The starting design is an 89-residue minibinder set against an endonuclease from a Caudoviricetes virus, possibly just one domain of that enzyme.

Target sequence: MLELIQDARNREPNCALYLYYIPRESLYYIADHHLKVKMPDGSWKEHLRYIDCFNPSNTYARSLDMFKVDRWQVLTASEAREFYETGNLPL

Starting binder sequence: MSKENIKKIVEALKEMKRKGYSSKEELKNAMVKVLKELGLEKEVKKFEKLLKKAKGVKSLNDFIEVQFRILIILGLVEQKYANEVMGIN

The structures here are computed, and the effect of each substitution is inferred from those predictions, not measured.

The binder leans on the target mainly with its third and fourth helices. From helix 3, Leu50 and Lys53 lie against the target's Tyr84, and Lys46 forms a salt bridge with the target's Glu85. From helix 4, Val66 and Ile70 join Lys53 around Phe54, an aromatic residue in a target loop, while Ile73 meets the target's Tyr18 and Arg81. Gln79, in binder helix 5, hydrogen bonds to the target's Tyr29.

Each trial makes a substitution in the binder and is compared with the incumbent, the best design so far.

## Trial 1: Leu50→Met

Does Leu50→Met push predicted affinity up or down? Up, and this design becomes the incumbent.

Leucine touches the target's Tyr84, and methionine keeps that contact while also reaching Phe54. Its longer, unbranched chain probably lets it settle against both rings. Elsewhere, binder Arg69 gains a hydrogen bond to the target's Tyr18.

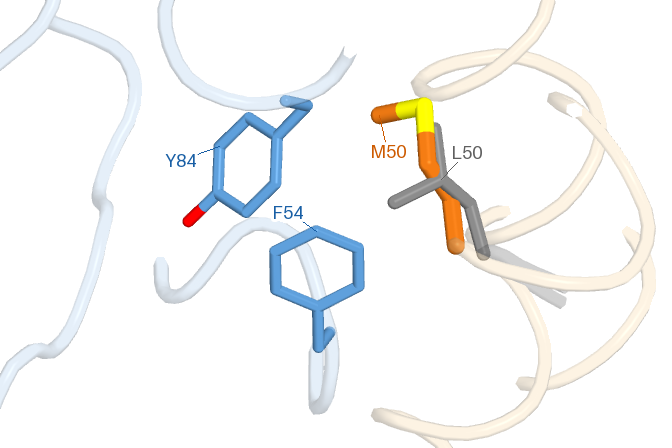
Leu50→Met beside the target's Phe54 and Tyr84, with the old side chain gray, the new one orange and target residues blue. Each close-up shows one of several predicted models, with close polar atoms joined by dashes; the text goes by what most predictions agree on, which may be fewer bonds.

## Trial 2: Ile73→Met

What does Ile73→Met do to the computed affinity? It lowers it sharply.

Isoleucine sits against the target's Tyr18 and Arg81. With methionine, the binder has no reliable placement, so there are no new contacts to read. This spot may need the compact, branched shape of isoleucine as well as its hydrophobicity.

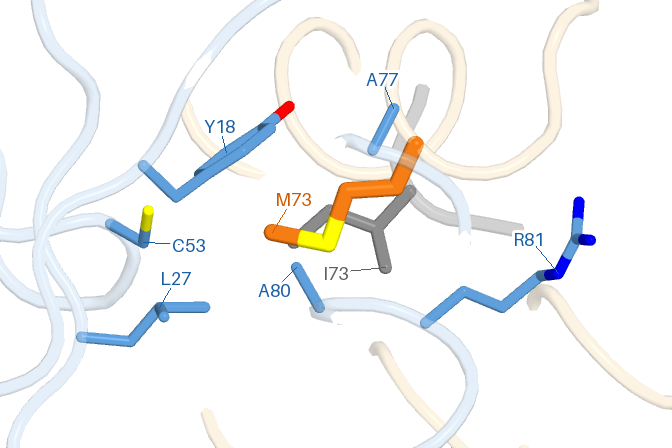
Ile73→Met, with target residues including Tyr18, Ala80 and Arg81.

## Trial 3: Lys53→Trp

What happens to modelled binding with Lys53→Trp? It gets weaker.

Tryptophan touches the target's Phe54 and Tyr84, as lysine does. However, binder Val57 loses contact with the target's Asn55, and Arg69 loses its hydrogen bond to Tyr18. The bulky double ring may nudge the binder out of position.

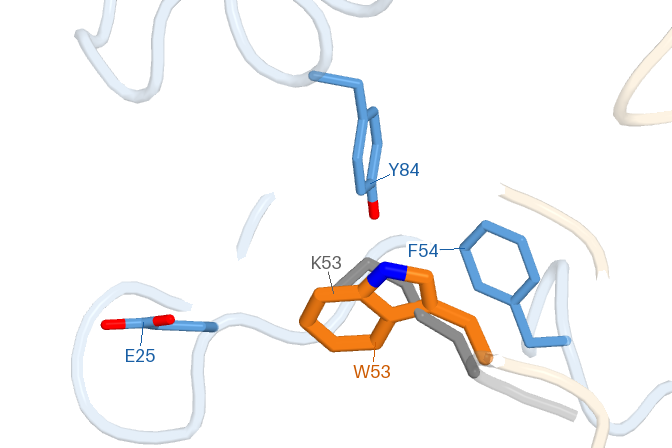
Lys53→Trp near the target's Glu25, Phe54 and Tyr84.

## Trial 4: Glu43→Asp

Would Glu43→Asp be a predicted gain or loss? Neither one.

In this design, neither side chain at this helix 3 position keeps in touch with the target. Shortening it while preserving its charge leaves the interface much as it was.

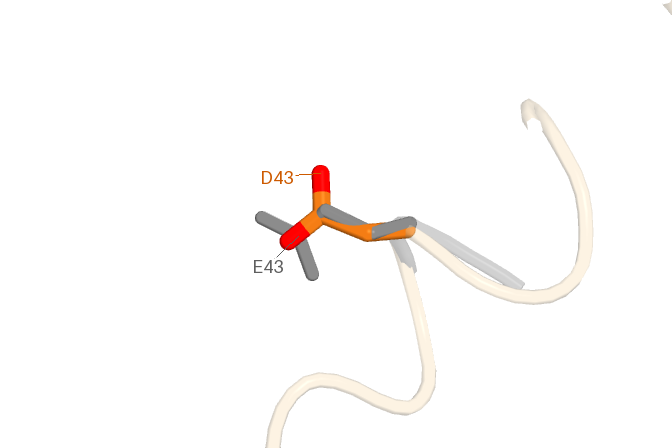
Glu43→Asp, with no target residue close enough to be drawn.

## Trial 5: Lys53→Met

Which way does Lys53→Met move the expected affinity? Neither direction, it seems.

Methionine keeps lysine's contact with the target's Phe54 but gives up Tyr84. Removing the positive charge costs little overall, suggesting that lysine contributes mostly through its hydrocarbon stem.

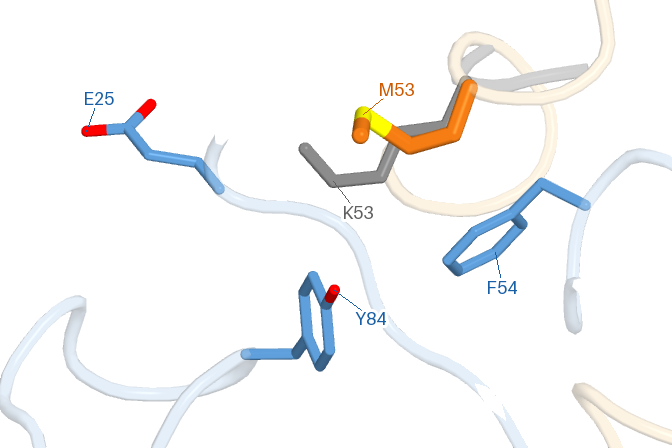
Lys53→Met alongside the target's Glu25, Phe54 and Tyr84.

## Trial 6: Met50→Phe

How does Met50→Phe affect predicted affinity? It lowers it a great deal.

Phenylalanine holds on to the target's Tyr84 but loses Phe54. Binder Val57 also leaves the target's Asn55 and Arg69 leaves Tyr18, although Gln79 picks up its starting hydrogen bond to Tyr29 again. A rigid ring probably cannot follow the path that methionine takes.

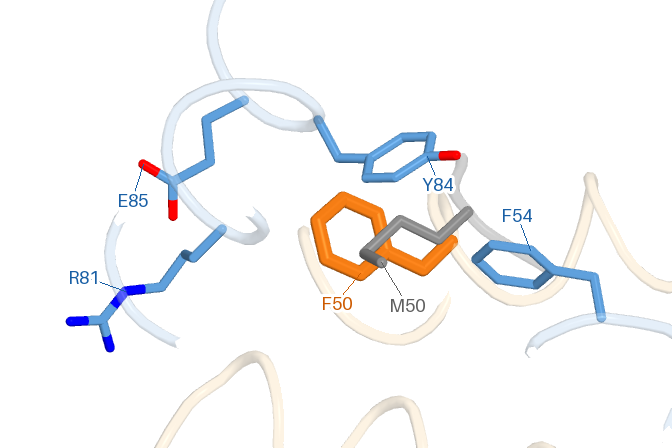
Met50→Phe with the target's Phe54, Arg81, Tyr84 and Glu85.

## Trial 7: Ile72→Val

What happens to computed binding if we go with Ile72→Val? It improves, and Val72 joins Met50 in the incumbent.

This helix 4 residue only grazes the target: isoleucine at Tyr18, valine at Ala16 and Tyr18. The larger changes are elsewhere. Binder Gln79 regains its contacts with the target's Ala16 and Tyr29, including the hydrogen bond, while Arg69 lets go of Tyr18 and Cys53. The smaller side chain may give helix 5 room to settle.

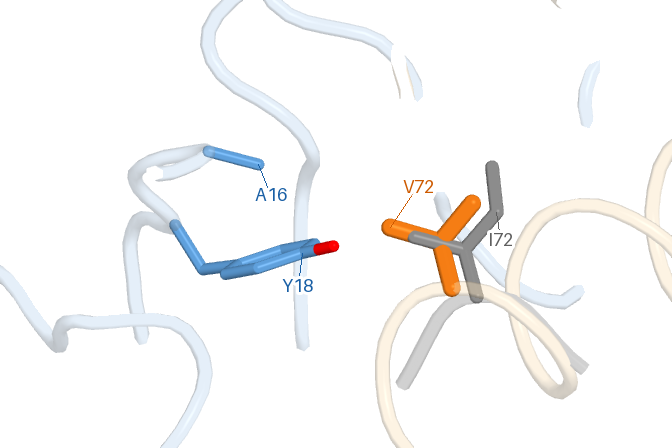
Ile72→Val next to the target's Ala16 and Tyr18.

## Trial 8: Ala54→Ile

Is Ala54→Ile a gain or a loss for modelled binding? A large loss.

Binder Ala54, in helix 3, just brushes the target's Phe54, and isoleucine does the same. The contacts do not explain the drop, though the extra bulk might crowd the binder's own helices.

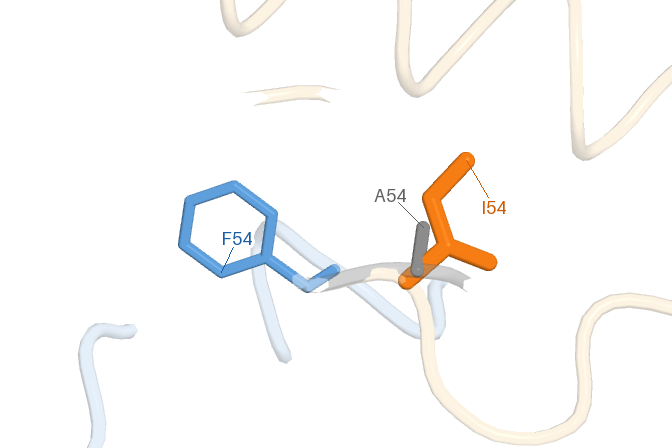
The binder's Ala54→Ile beside the target's Phe54.

## Trial 9: Val66→Leu

Does Val66→Leu send predicted affinity up or down? Far down.

Valine rests against Phe54 and Pro56 in the target loop. With leucine, the prediction no longer settles on a trustworthy complex. Both residues are hydrophobic, so the likely problem is a snug site that cannot take the longer side chain.

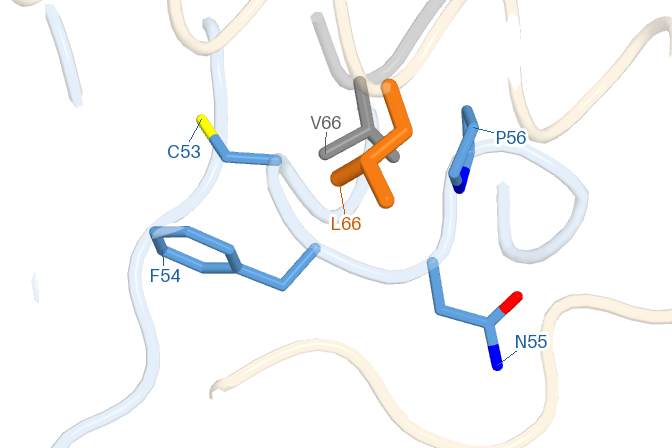
Val66→Leu with the target's Cys53, Phe54, Asn55 and Pro56.

## Trial 10: Met50→Asn

What does Met50→Asn do to the expected affinity? It lowers it steeply.

Methionine touches both Phe54 and Tyr84 on the target, whereas asparagine leaves the binder's position uncertain. A short, polar amide is presumably a poor partner for those rings. Together with leucine and phenylalanine, this suggests that position 50 needs hydrophobicity, reach and flexibility at once.

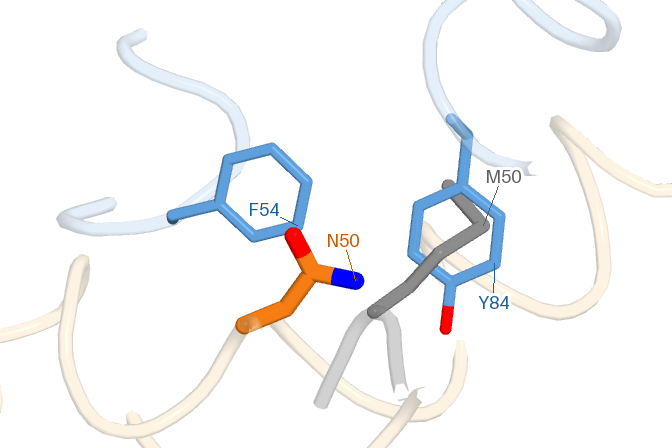
Met50→Asn near the target's Phe54 and Tyr84.

## Trial 11: Gln79→Val

What becomes of modelled binding with Gln79→Val? It weakens.

Glutamine touches the target's Ala16 and Tyr29 and hydrogen bonds to the latter. Valine is shorter, has no polar group and makes no lasting contact. Binder Glu65 and Arg69 form hydrogen bonds to Tyr29 instead, but apparently do not make up the difference.

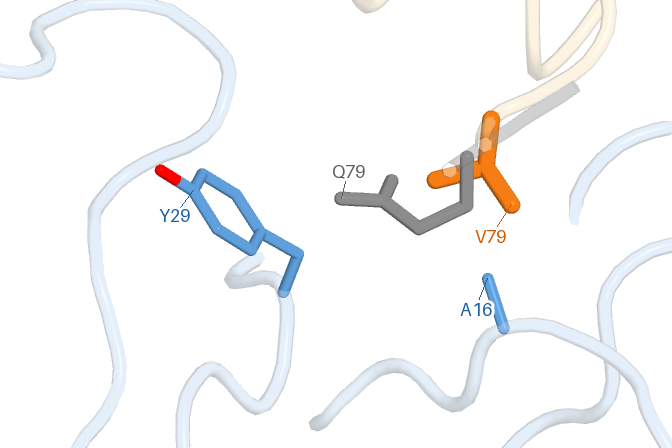
Gln79→Val with the target's Ala16 and Tyr29.

## Trial 12: Val72→Tyr

Would Val72→Tyr be a computed gain or loss? A heavy loss.

Where valine only skims the surface, tyrosine presses against the target's Ala16, Tyr18 and Ala77 and hydrogen bonds to the Ala16 backbone. Meanwhile, binder Gln79 loses its contact with Ala16. With valine ahead of both isoleucine and tyrosine, this position appears to favor a small residue, even when a large one touches more of the target.

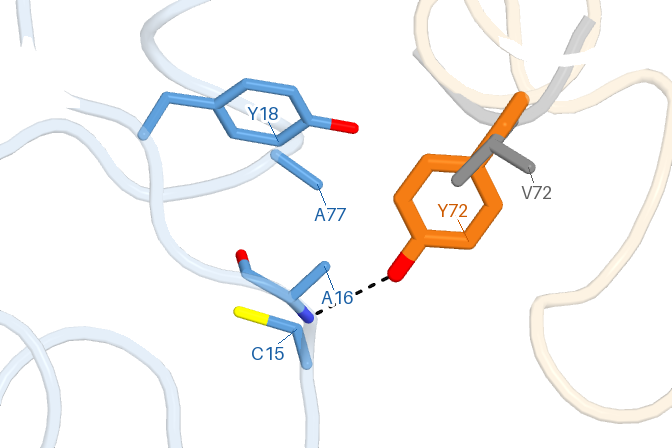
Val72→Tyr among the target's Cys15, Ala16, Tyr18 and Ala77.

## Trial 13: Lys53→Phe

Does Lys53→Phe push predicted affinity up or down? Up, and Phe53 is carried forward.

Phenylalanine has the same target partners as lysine, Phe54 and Tyr84, so the contacts alone do not explain the gain. A single ring may fit them better than a flexible lysine or methionine, without the bulk of tryptophan. Methionine and tryptophan were tested before Val72 arrived, so the comparison is imperfect.

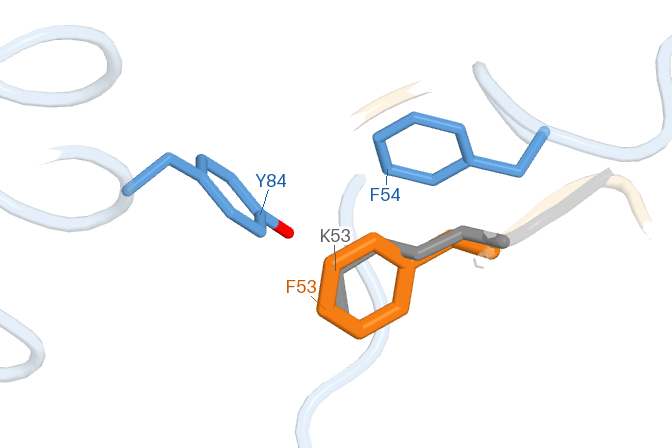
Lys53→Phe beside the target's Phe54 and Tyr84.

## Trial 14: Lys46→Leu

What does Lys46→Leu do to the computed affinity? It raises it, and Leu46 enters the incumbent.

Leucine gives up lysine's salt bridge with the target's Glu85, but still touches that residue and adds Tyr84. New salt bridges also form, from binder Lys42 to Glu85 and from binder Glu43 to the target's Arg81. The gain plausibly comes from a larger hydrophobic patch, with neighbors taking over the charge pairing.

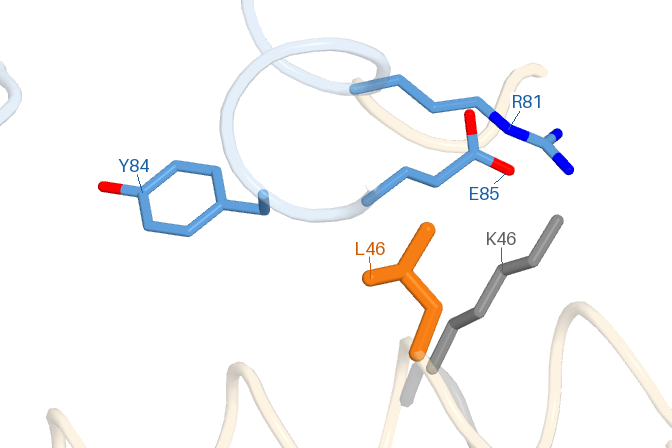
Lys46→Leu with the target's Arg81, Tyr84 and Glu85.

## Trial 15: Asn89→Tyr

What happens to expected binding with Asn89→Tyr? It is roughly unchanged, and the incumbent stays.

The binder's C-terminal asparagine makes only glancing contact with the target's Arg49, and tyrosine finds no consistent partner. This loop position seems to contribute little with either residue.

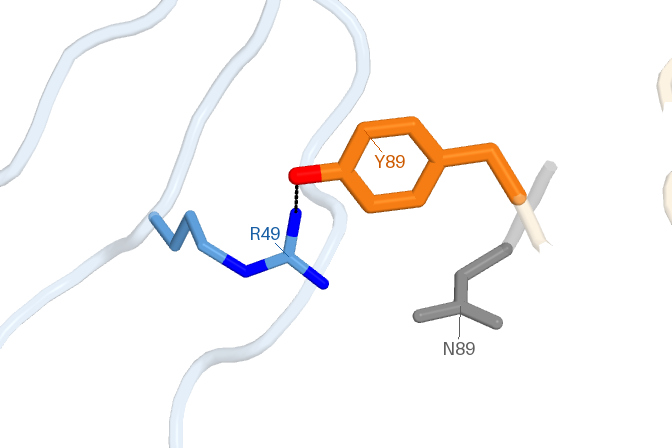
Asn89→Tyr near the target's Arg49.

## Trial 16: Glu43→Asp

Now that Glu43 pairs with the target's Arg81, would Glu43→Asp be a predicted gain or loss? Neither one, so glutamate stays.

Aspartate keeps the salt bridge but no longer lies along Arg81, and binder Lys42 loses its bridge to the target's Glu85. These charged contacts at the rim seem able to shift at little cost.

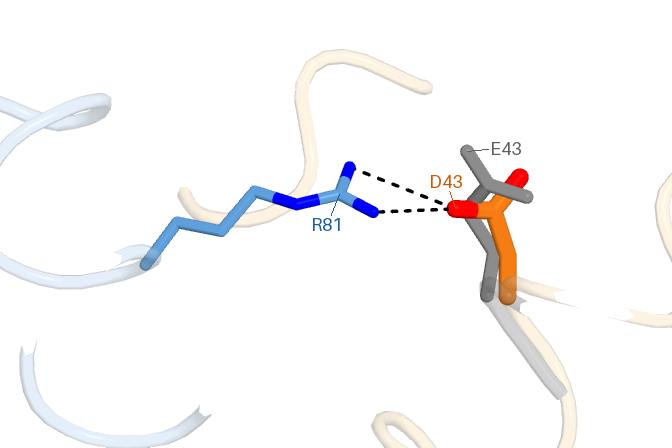
Glu43→Asp with the target's Arg81.

## Trial 17: Ile70→Val

Does Ile70→Val move modelled affinity up or down? Neither direction, it seems, and isoleucine is kept.

Isoleucine sits firmly against the target's Phe54, while valine, one carbon smaller, only just reaches it. The other binder residues around that ring may be enough to hold it.

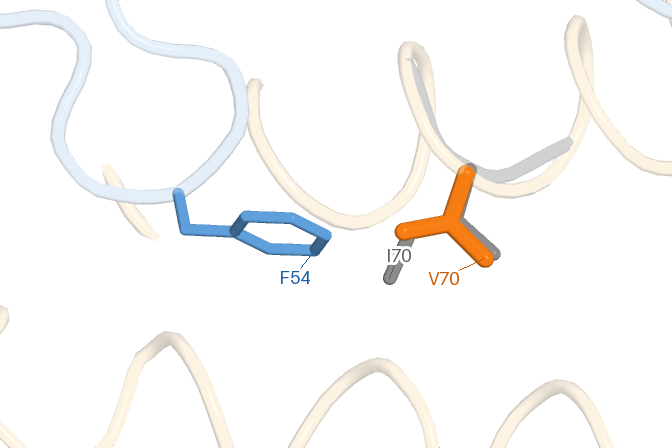
Ile70→Val beside the target's Phe54.

## Trial 18: Arg69→Trp

What does Arg69→Trp do to predicted affinity? It lowers it sharply.

Arginine lies against the target's Tyr29. Tryptophan keeps that contact and adds Cys53, but binder Val57 loses the target's Asn55. The broad, rigid ring may shift the binder's seating, and the missing charge could also matter.

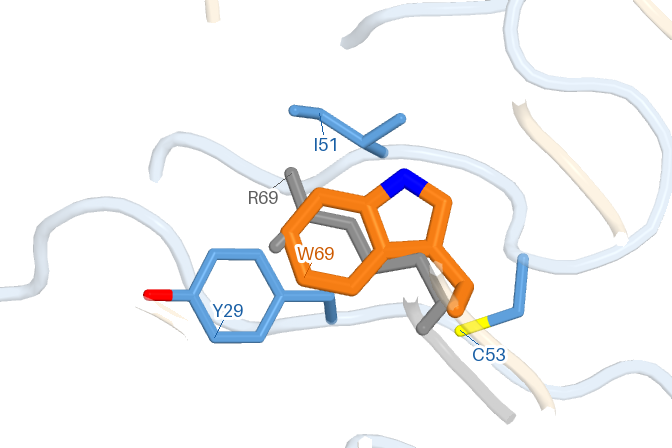
Arg69→Trp with the target's Tyr29, Ile51 and Cys53.

## The resulting design

The best design overall comes from trial 14 and carries Lys46→Leu, Leu50→Met, Lys53→Phe and Ile72→Val. It is predicted to bind far better than the starting design, and its interface is modelled with confidence.

Final binder sequence: MSKENIKKIVEALKEMKRKGYSSKEELKNAMVKVLKELGLEKEVKLFEKMLKFAKGVKSLNDFIEVQFRILVILGLVEQKYANEVMGIN

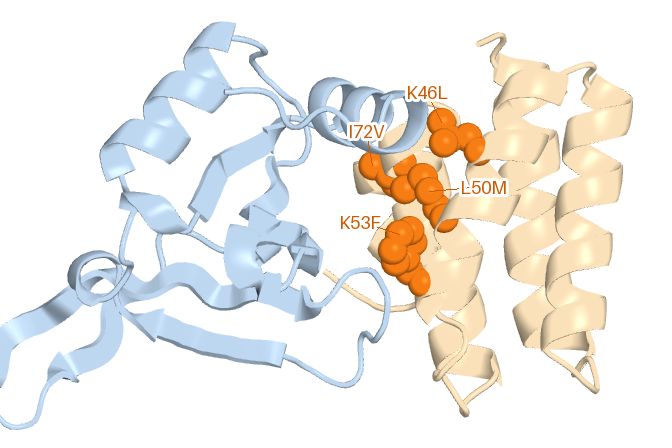
The whole final complex, with the target pale blue, the binder pale orange and the side chains that differ from the start as orange spheres.

## What this target wants

The predictions favor a closely fitted hydrophobic surface over the target's Phe54 and Tyr84. On the binder, that means flexible methionine at 50, a single aromatic ring at 53 and leucine at 46. Helix 4 does best with compact, branched residues: valine at 66 against the target's Phe54 and Pro56, isoleucine at 73 against Tyr18 and Arg81, and isoleucine or valine at 70. Binder positions 54 and 72 are better kept small.

Around this core, the predictions favor keeping binder Gln79 and Arg69 against the target's Tyr29. Binder position 43, facing the target's Arg81, accepts either acidic residue.

The main thing to avoid is excess bulk. Phenylalanine at 50, tryptophan at 53 or 69, isoleucine at 54, leucine at 66 and tyrosine at 72 all weaken predicted binding, even where they add contacts. So do a short polar residue at 50, methionine at 73 and valine in place of the hydrogen-bonding glutamine at 79.